Client: The target is a bacterial DUF1768 domain-containing protein, with this sequence: MGTIYFYKVNEDYGCFSNFSPHPFVLDGKRWPTSEHYFQAQKFFPTTPEYAEQIRLTLSPMKAANMGRSRKHPIRSDWEEQKDIVMKKAVLAKFQTHKDIRDTLISTGESILVEKTTSDFYWGCGRDGTGLNKLGLILMEIRANLK

The starting antibody Fv is: VH: QVQLQHSGGGLEQPGGSLRISCAASGFTFRIYDMSWVRQAPGKGLQWVSTILTLDGETHYADSVRGRFTVSRDTSKNMVYLQMNSLRVEDTALYYCVKEGFGFDFWGQGTLVTVSS VL: DIQMTQSPATLSVSPGETVTLSCRASQSISSALAWYRHKAGQAPMILVSGASFRASGAPARFSGSGYGTEFTLTITSLQSEDFAVYYCLQDNYDTVTFGQGTKVEVK

In silico complex, binder last:
Amino acid sequence: MGTIYFYKVNEDYGCFSNFSPHPFVLDGKRWPTSEHYFQAQKFFPTTPEYAEQIRLTLSPMKAANMGRSRKHPIRSDWEEQKDIVMKKAVLAKFQTHKDIRDTLISTGESILVEKTTSDFYWGCGRDGTGLNKLGLILMEIRANLK
Amino acid sequence: QVQLQHSGGGLEQPGGSLRISCAASGFTFRIYDMSWVRQAPGKGLQWVSTILTLDGETHYADSVRGRFTVSRDTSKNMVYLQMNSLRVEDTALYYCVKEGFGFDFWGQGTLVTVSS
Amino acid sequence: DIQMTQSPATLSVSPGETVTLSCRASQSISSALAWYRHKAGQAPMILVSGASFRASGAPARFSGSGYGTEFTLTITSLQSEDFAVYYCLQDNYDTVTFGQGTKVEVK
């Protein structure tokens, strides 16, 4: 296998998306998606009630929008923490669900790339030059799950 | 244990006003959005309004916007629905609802009847 | 606003049967769908949230699936308390929309 691109939840390898509906328990609480956890962690400890609102929304799209809101301050160390937070969420998700864990392992040594247009940090961006941090996290987790 | 205790229902004439209320206990009230949902006789469930916890933003169904006002008193753990310019079609059982993962806990409802 | 369409409108079945109820959204709501059982004289009970996550306290015979615009609720081995009206609900946007309901009645 060469390179696997993933993006939409309803497509092949859609379970790699942070929007995939694969709930898990982390920090003693249930999270509907890894997106919910990622966005909520922006607001601990500064606005913990807003973080709880994000966790409780049904929609990962609404969670993402709430995480981008400028009405509430984000934690001052967010840029140092965001990769750690993403890895923690994605690991918990794949440890919880055997079916998607098996899918991740089945990709073997393939390069995993989130096919994004405007996100150059987590995905590849429209010209393919993005950092693909989500893909890198998935490949690291795949290696550790074997 | 989550409890949502209703009060304030009753009979009104068209054009009148009524306030219904809901006392909440058994959860940290200030962190959950609260909603009102109603069911008219012989009809399905209809969302009425939501009050968001942190910024107090309110949202309304089109059928009640401009006539109904949702509010909360965090110090008393109370949710209110002020219903003005009542119409016969506002006759329904009104539920106070806690919003967690969906509308996860519902009160027993209070009946509002609007008739001449 | 998002329109939620449930089918069938009414389903006549016997206890012990397995049934599948459908809910369609007029535009994508991703996984932001919940299912409720509403028995006469009682408050609605949440069964499934996030399209496929069984709610705490909901019996194991209930399962949900779907993403985007097409969603189903499956009830295996219907019990007497399952003869009720079932609603789907979307909460992906600023407004909340219920489907019109599916009545499950005894044959």

Consultant: Every structure and binding effect discussed here is a computational prediction, with no experimental measurement behind it.

Client: Numbering each chain sequentially, with H: and L: for the binder's heavy and light chains and no prefix for the target, does L:S31I leave affinity intact?

Consultant: No, predicted affinity drops. A small polar residue in CDR-L1 becomes branched and hydrophobic. Neither design can be placed reliably on the target, so contacts cannot explain the drop. The starting design remains the incumbent.

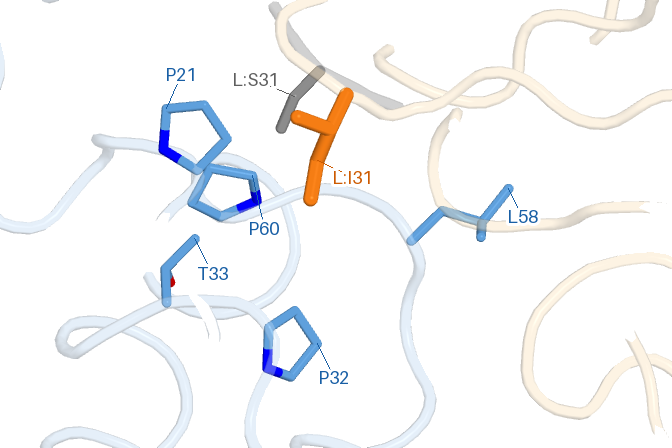
L:S31I is shown with the old side chain in gray, the new one in orange, and target residues P21, P32, T33, L58 and P60 in blue. The close-ups each come from a single predicted structure, whose polar contacts are dashed; the text follows the consensus of the predictions, so the two can differ.

Client: Is binding lost with H:F101Y?

Consultant: No, a large gain is predicted, and this variant becomes the incumbent. The binder now has a well-defined pose, in which this CDR-H3 tyrosine rests against P32, T57 and L58 while its backbone hydrogen-bonds to the backbone of L56. The change adds only a hydroxyl, which may suit a partly exposed site, though without a reliable earlier pose that is a guess.

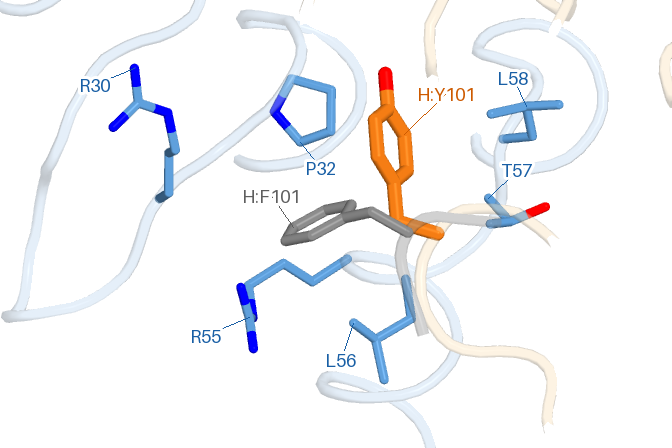
H:F101Y is shown with target residues P32, L56, T57 and L58.

Client: Weaker or stronger: the binder with H:I31K?

Consultant: Much weaker, by prediction. In the incumbent, this CDR-H1 isoleucine lies against E52 and its backbone hydrogen-bonds to Q53. Lysine might seem a natural partner for glutamate, but the variant has no dependable pose. Compact, branched packing probably matters more here than an opposite charge.

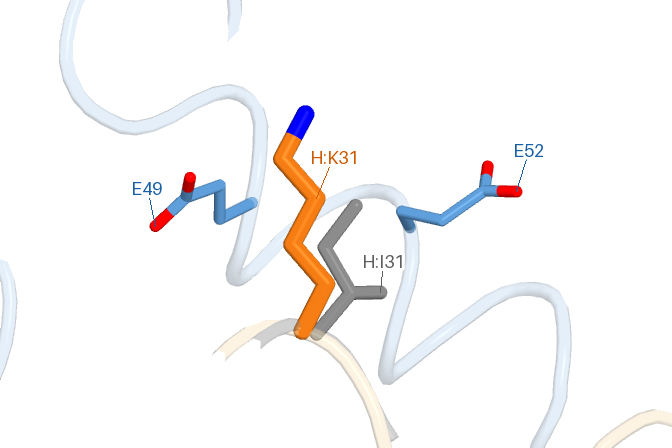
H:I31K is overlaid on the earlier design's pose, beside target residues E49 and E52.

Client: Does H:L54P strengthen or weaken the complex?

Consultant: It weakens the modelled complex greatly. The leucine in CDR-H2 nestles among E49, Y50, Q53 and H72, whereas with proline the placement becomes uncertain. Proline has less reach and restricts the backbone, and either could disturb that fit.

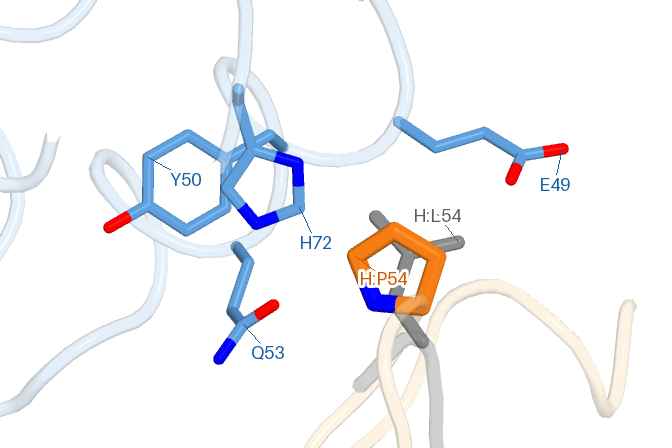
H:L54P is shown among target residues E49, Y50, Q53 and H72.

Client: Does H:L54G leave affinity intact?

Consultant: No, computed affinity falls steeply, and no clear pose remains. Glycine removes the side chain that fills the space by Y50 and H72. Since flexible glycine and rigid proline both fare badly, lost packing is a likelier common cause than backbone stiffness.

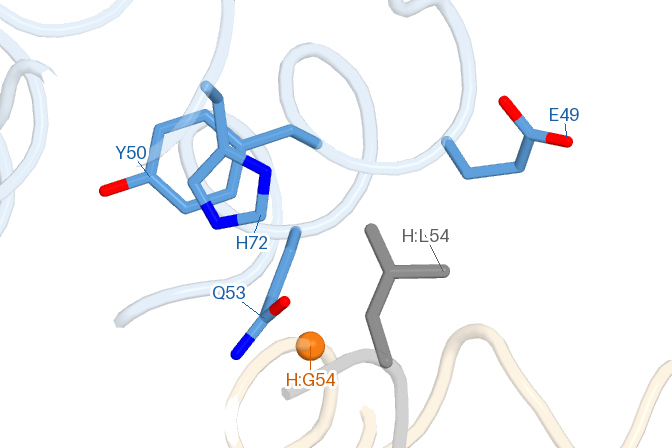
H:L54G is shown among target residues E49, Y50, Q53 and H72.

Client: Is binding lost with H:Y101M?

Consultant: Yes, predicted binding declines sharply, and the pose is no longer trustworthy. Methionine is sizeable and hydrophobic, but its flexible chain presumably cannot replace the flat ring that tyrosine offers to P32, T57 and L58.

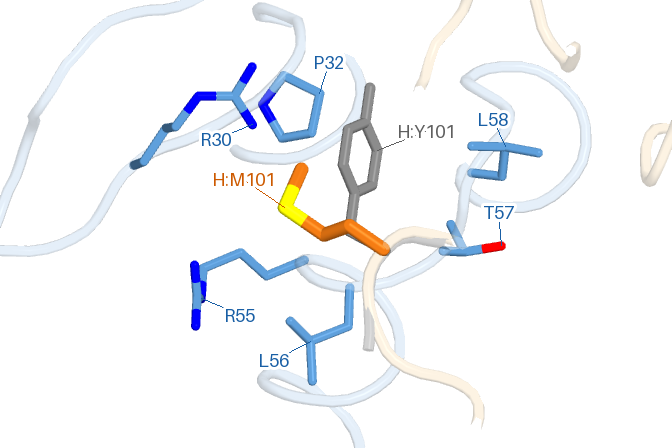
H:Y101M is shown with target residues P32, L56, T57 and L58.

Client: Weaker or stronger with H:Y101Q?

Consultant: Far weaker in the prediction, although this variant does have a defined pose. Glutamine hydrogen-bonds to the backbone of R55 and leans on L56, and L:F53 picks up contacts with P21 and P23. These apparently do not make up for losing the tyrosine's fit against P32, T57 and L58 and its backbone bond to L56.

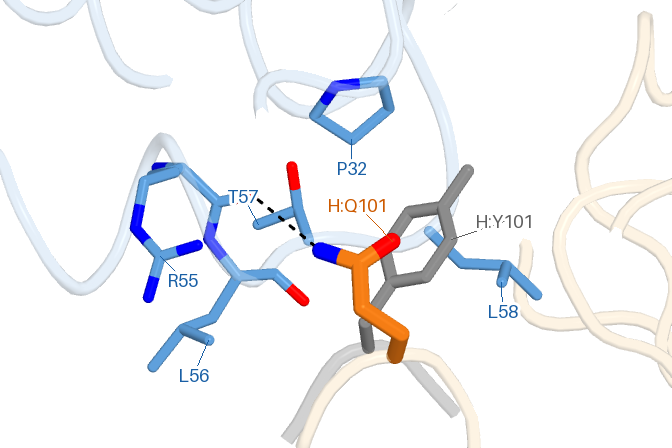
H:Y101Q is shown with target residues P32, R55, L56, T57 and L58.

Client: Does H:L54K strengthen or weaken the complex?

Consultant: It is expected to weaken it severely, and the pose becomes unresolved. Lysine has the length that glycine and proline lack, and E49 is nearby, yet that is not enough. The site by Y50 and H72 seems to prefer leucine's uncharged, branched shape.

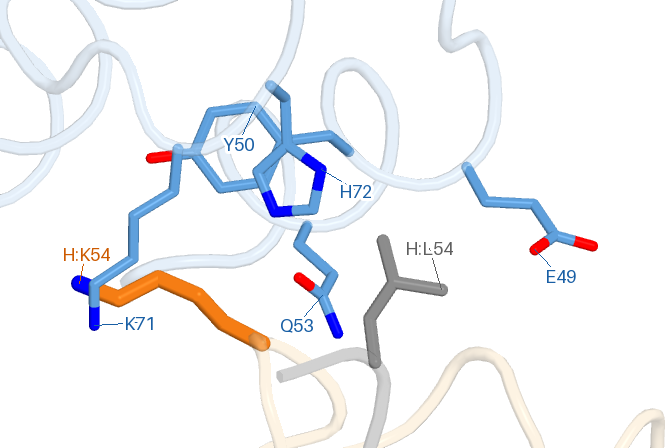
H:L54K is overlaid on the earlier design's pose, with target residues E49, Y50, Q53, K71 and H72.

Client: Does affinity survive H:Y101I intact?

Consultant: No, predicted affinity drops a long way, with no reliable placement. Isoleucine is hydrophobic, but it branches close to the backbone and probably cannot span the surface from P32 to L58 as tyrosine does.

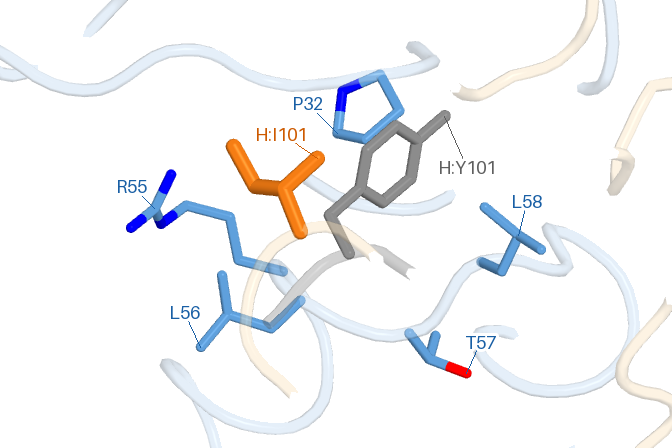
H:Y101I is overlaid on the earlier design's pose, with target residues P32, L56, T57 and L58.

Client: Is binding lost with H:Y101A?

Consultant: Yes, modelled binding declines heavily, and the pose is in doubt. Alanine could in principle keep the backbone hydrogen bond to L56, so the result suggests that the side chain's packing is needed to hold the loop there.

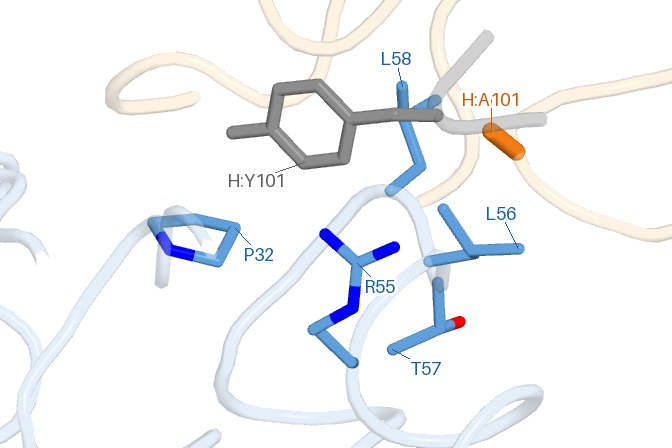
H:Y101A is shown with target residues P32, L56, T57 and L58.

Client: Weaker or stronger: the binder with H:Y101S?

Consultant: Much weaker, as computed, again without a settled pose. Serine offers a hydroxyl without the ring, while the original phenylalanine offers the ring without a hydroxyl. Both do far worse than tyrosine, which implies that this position needs the two together.

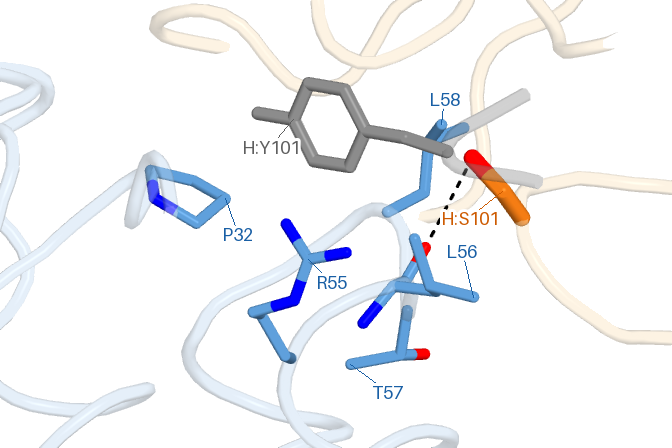
H:Y101S is shown with target residues P32, L56, T57 and L58.

Client: Does L:F53K strengthen or weaken the complex?

Consultant: It weakens the predicted complex greatly. In the incumbent, this CDR-L2 phenylalanine lies against the target's R30, and with lysine no convincing pose emerges. Aromatic rings pair well with arginine, so the change plausibly trades a favorable contact for repulsion between positive charges.

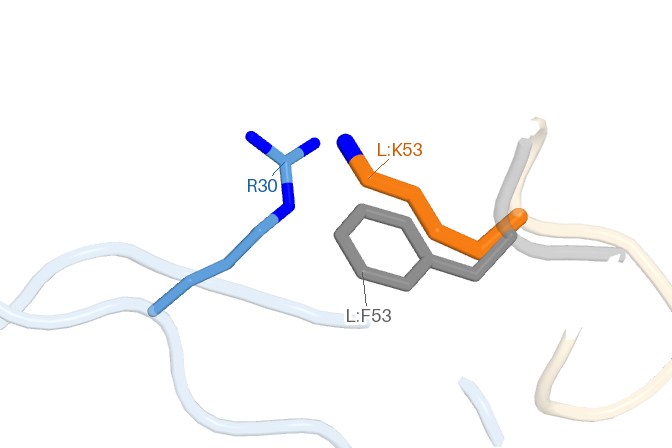
L:F53K is overlaid on the earlier design's pose, beside target residue R30.

Client: Does L:S49F leave affinity intact?

Consultant: No, expected affinity is far lower. This framework serine only grazes L58, so a larger hydrophobic residue might seem able to improve the contact. Instead the binder's placement becomes unclear, perhaps because there is no room for a ring.

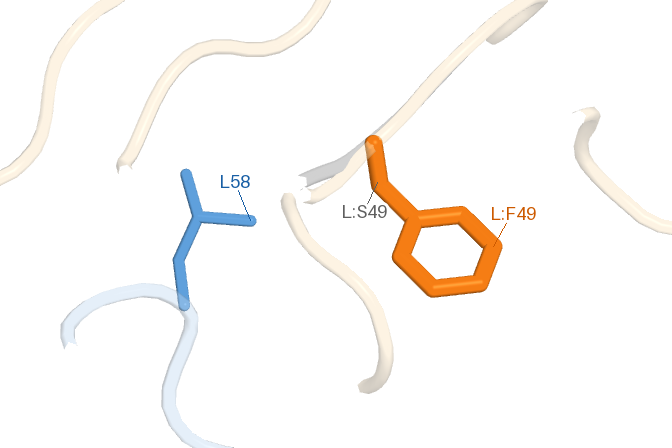
L:S49F is overlaid on the earlier design's pose, beside target residue L58.

Client: Is binding lost with L:G50M?

Consultant: Yes, predicted binding falls sharply. This CDR-L2 glycine also just brushes L58, and methionine leaves no dependable pose. The added bulk may crowd the target, or the loop may need glycine's backbone freedom. The incumbent still carries only H:F101Y.

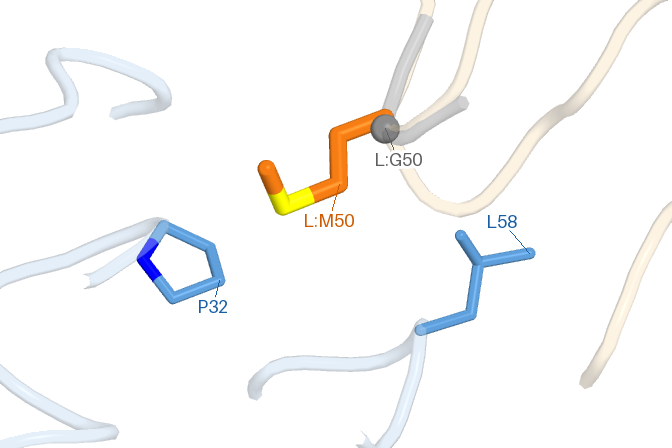
L:G50M is overlaid on the earlier design's pose, beside target residues P32 and L58.

Client: Weaker or stronger with H:D33L?

Consultant: Much stronger, by prediction, and this variant becomes the incumbent. The CDR-H1 aspartate hardly reaches Q53, whereas leucine sits snugly against it. Elsewhere, the backbone of H:R30 gains a hydrogen bond to Q53, H:D55 settles against H72, and L:F53 exchanges the target's R30 for P21. H:Y101 loses its contact with T57, and L:Y93 its backbone hydrogen bond to K62.

Better packing at Q53 is a likely cause, perhaps helped by removing a negative charge near the helix that carries E49 and E52. With the interface shifting so widely, no single contact can take the credit.

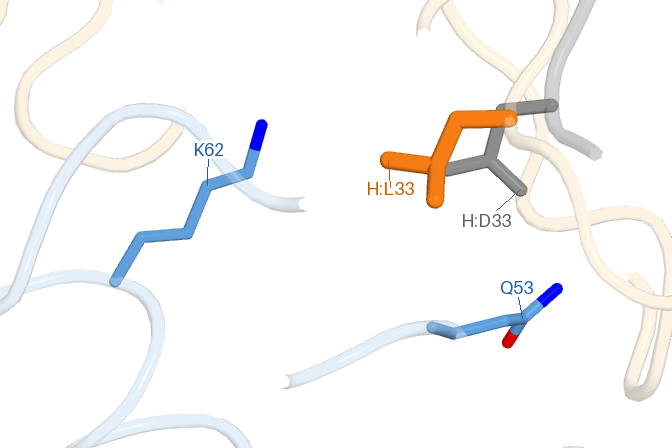
H:D33L is shown with target residues Q53 and K62.

Client: Does L:F53M strengthen or weaken the complex?

Consultant: It weakens the computed complex by a wide margin. In the incumbent, the phenylalanine covers both P21 and P23. Methionine keeps only P21, and H:Y101 also loses its packing against L58. Aromatic faces stack well on prolines, so the ring may steady the pose beyond its own site.

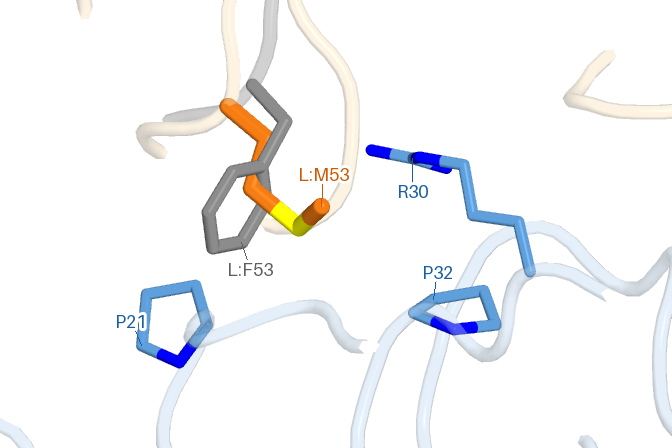
L:F53M is shown with the old binder overlaid on the new pose, near target residues P21, R30 and P32.

Client: Which design is best overall?

Consultant: The one carrying H:D33L/H:F101Y, which has a confidently modelled interface and is predicted to bind far better than the start. Its sequence is: VH: QVQLQHSGGGLEQPGGSLRISCAASGFTFRIYLMSWVRQAPGKGLQWVSTILTLDGETHYADSVRGRFTVSRDTSKNMVYLQMNSLRVEDTALYYCVKEGYGFDFWGQGTLVTVSS VL: DIQMTQSPATLSVSPGETVTLSCRASQSISSALAWYRHKAGQAPMILVSGASFRASGAPARFSGSGYGTEFTLTITSLQSEDFAVYYCLQDNYDTVTFGQGTKVEVK

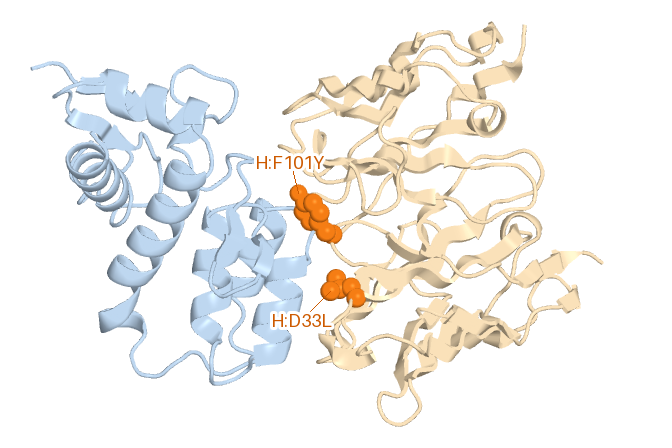
The whole final complex is shown with the target in pale blue, the binder in pale orange, and the side chains of H:D33L/H:F101Y as orange spheres.

Client: What does this target want from a binder?

Consultant: The predictions favor tyrosine at H:101, lying against P32 and L58 with its backbone bonded to L56. Along the target helix from E49 to Q53, they favor branched hydrophobic side chains: isoleucine at H:31 against E49 and E52, leucine at H:33 against Q53, and leucine at H:54 among E49, Y50 and H72. At L:53 they favor phenylalanine's ring over P21 and P23.

The modelled interface also has salt bridges from H:R30 to E49, H:E57 to K71 and L:D91 to K62, hydrogen bonding from L:N92 to S59, and L:Y67 resting on V9, N10 and P21. No variant changes those residues, so their importance is untested.

The predictions argue against replacing H:Y101 or L:F53 with non-aromatic residues, shrinking H:L54, putting lysine at H:31 or H:54 despite the nearby glutamates, and adding bulk at L:49 or L:50, where small residues appear to leave room for L58.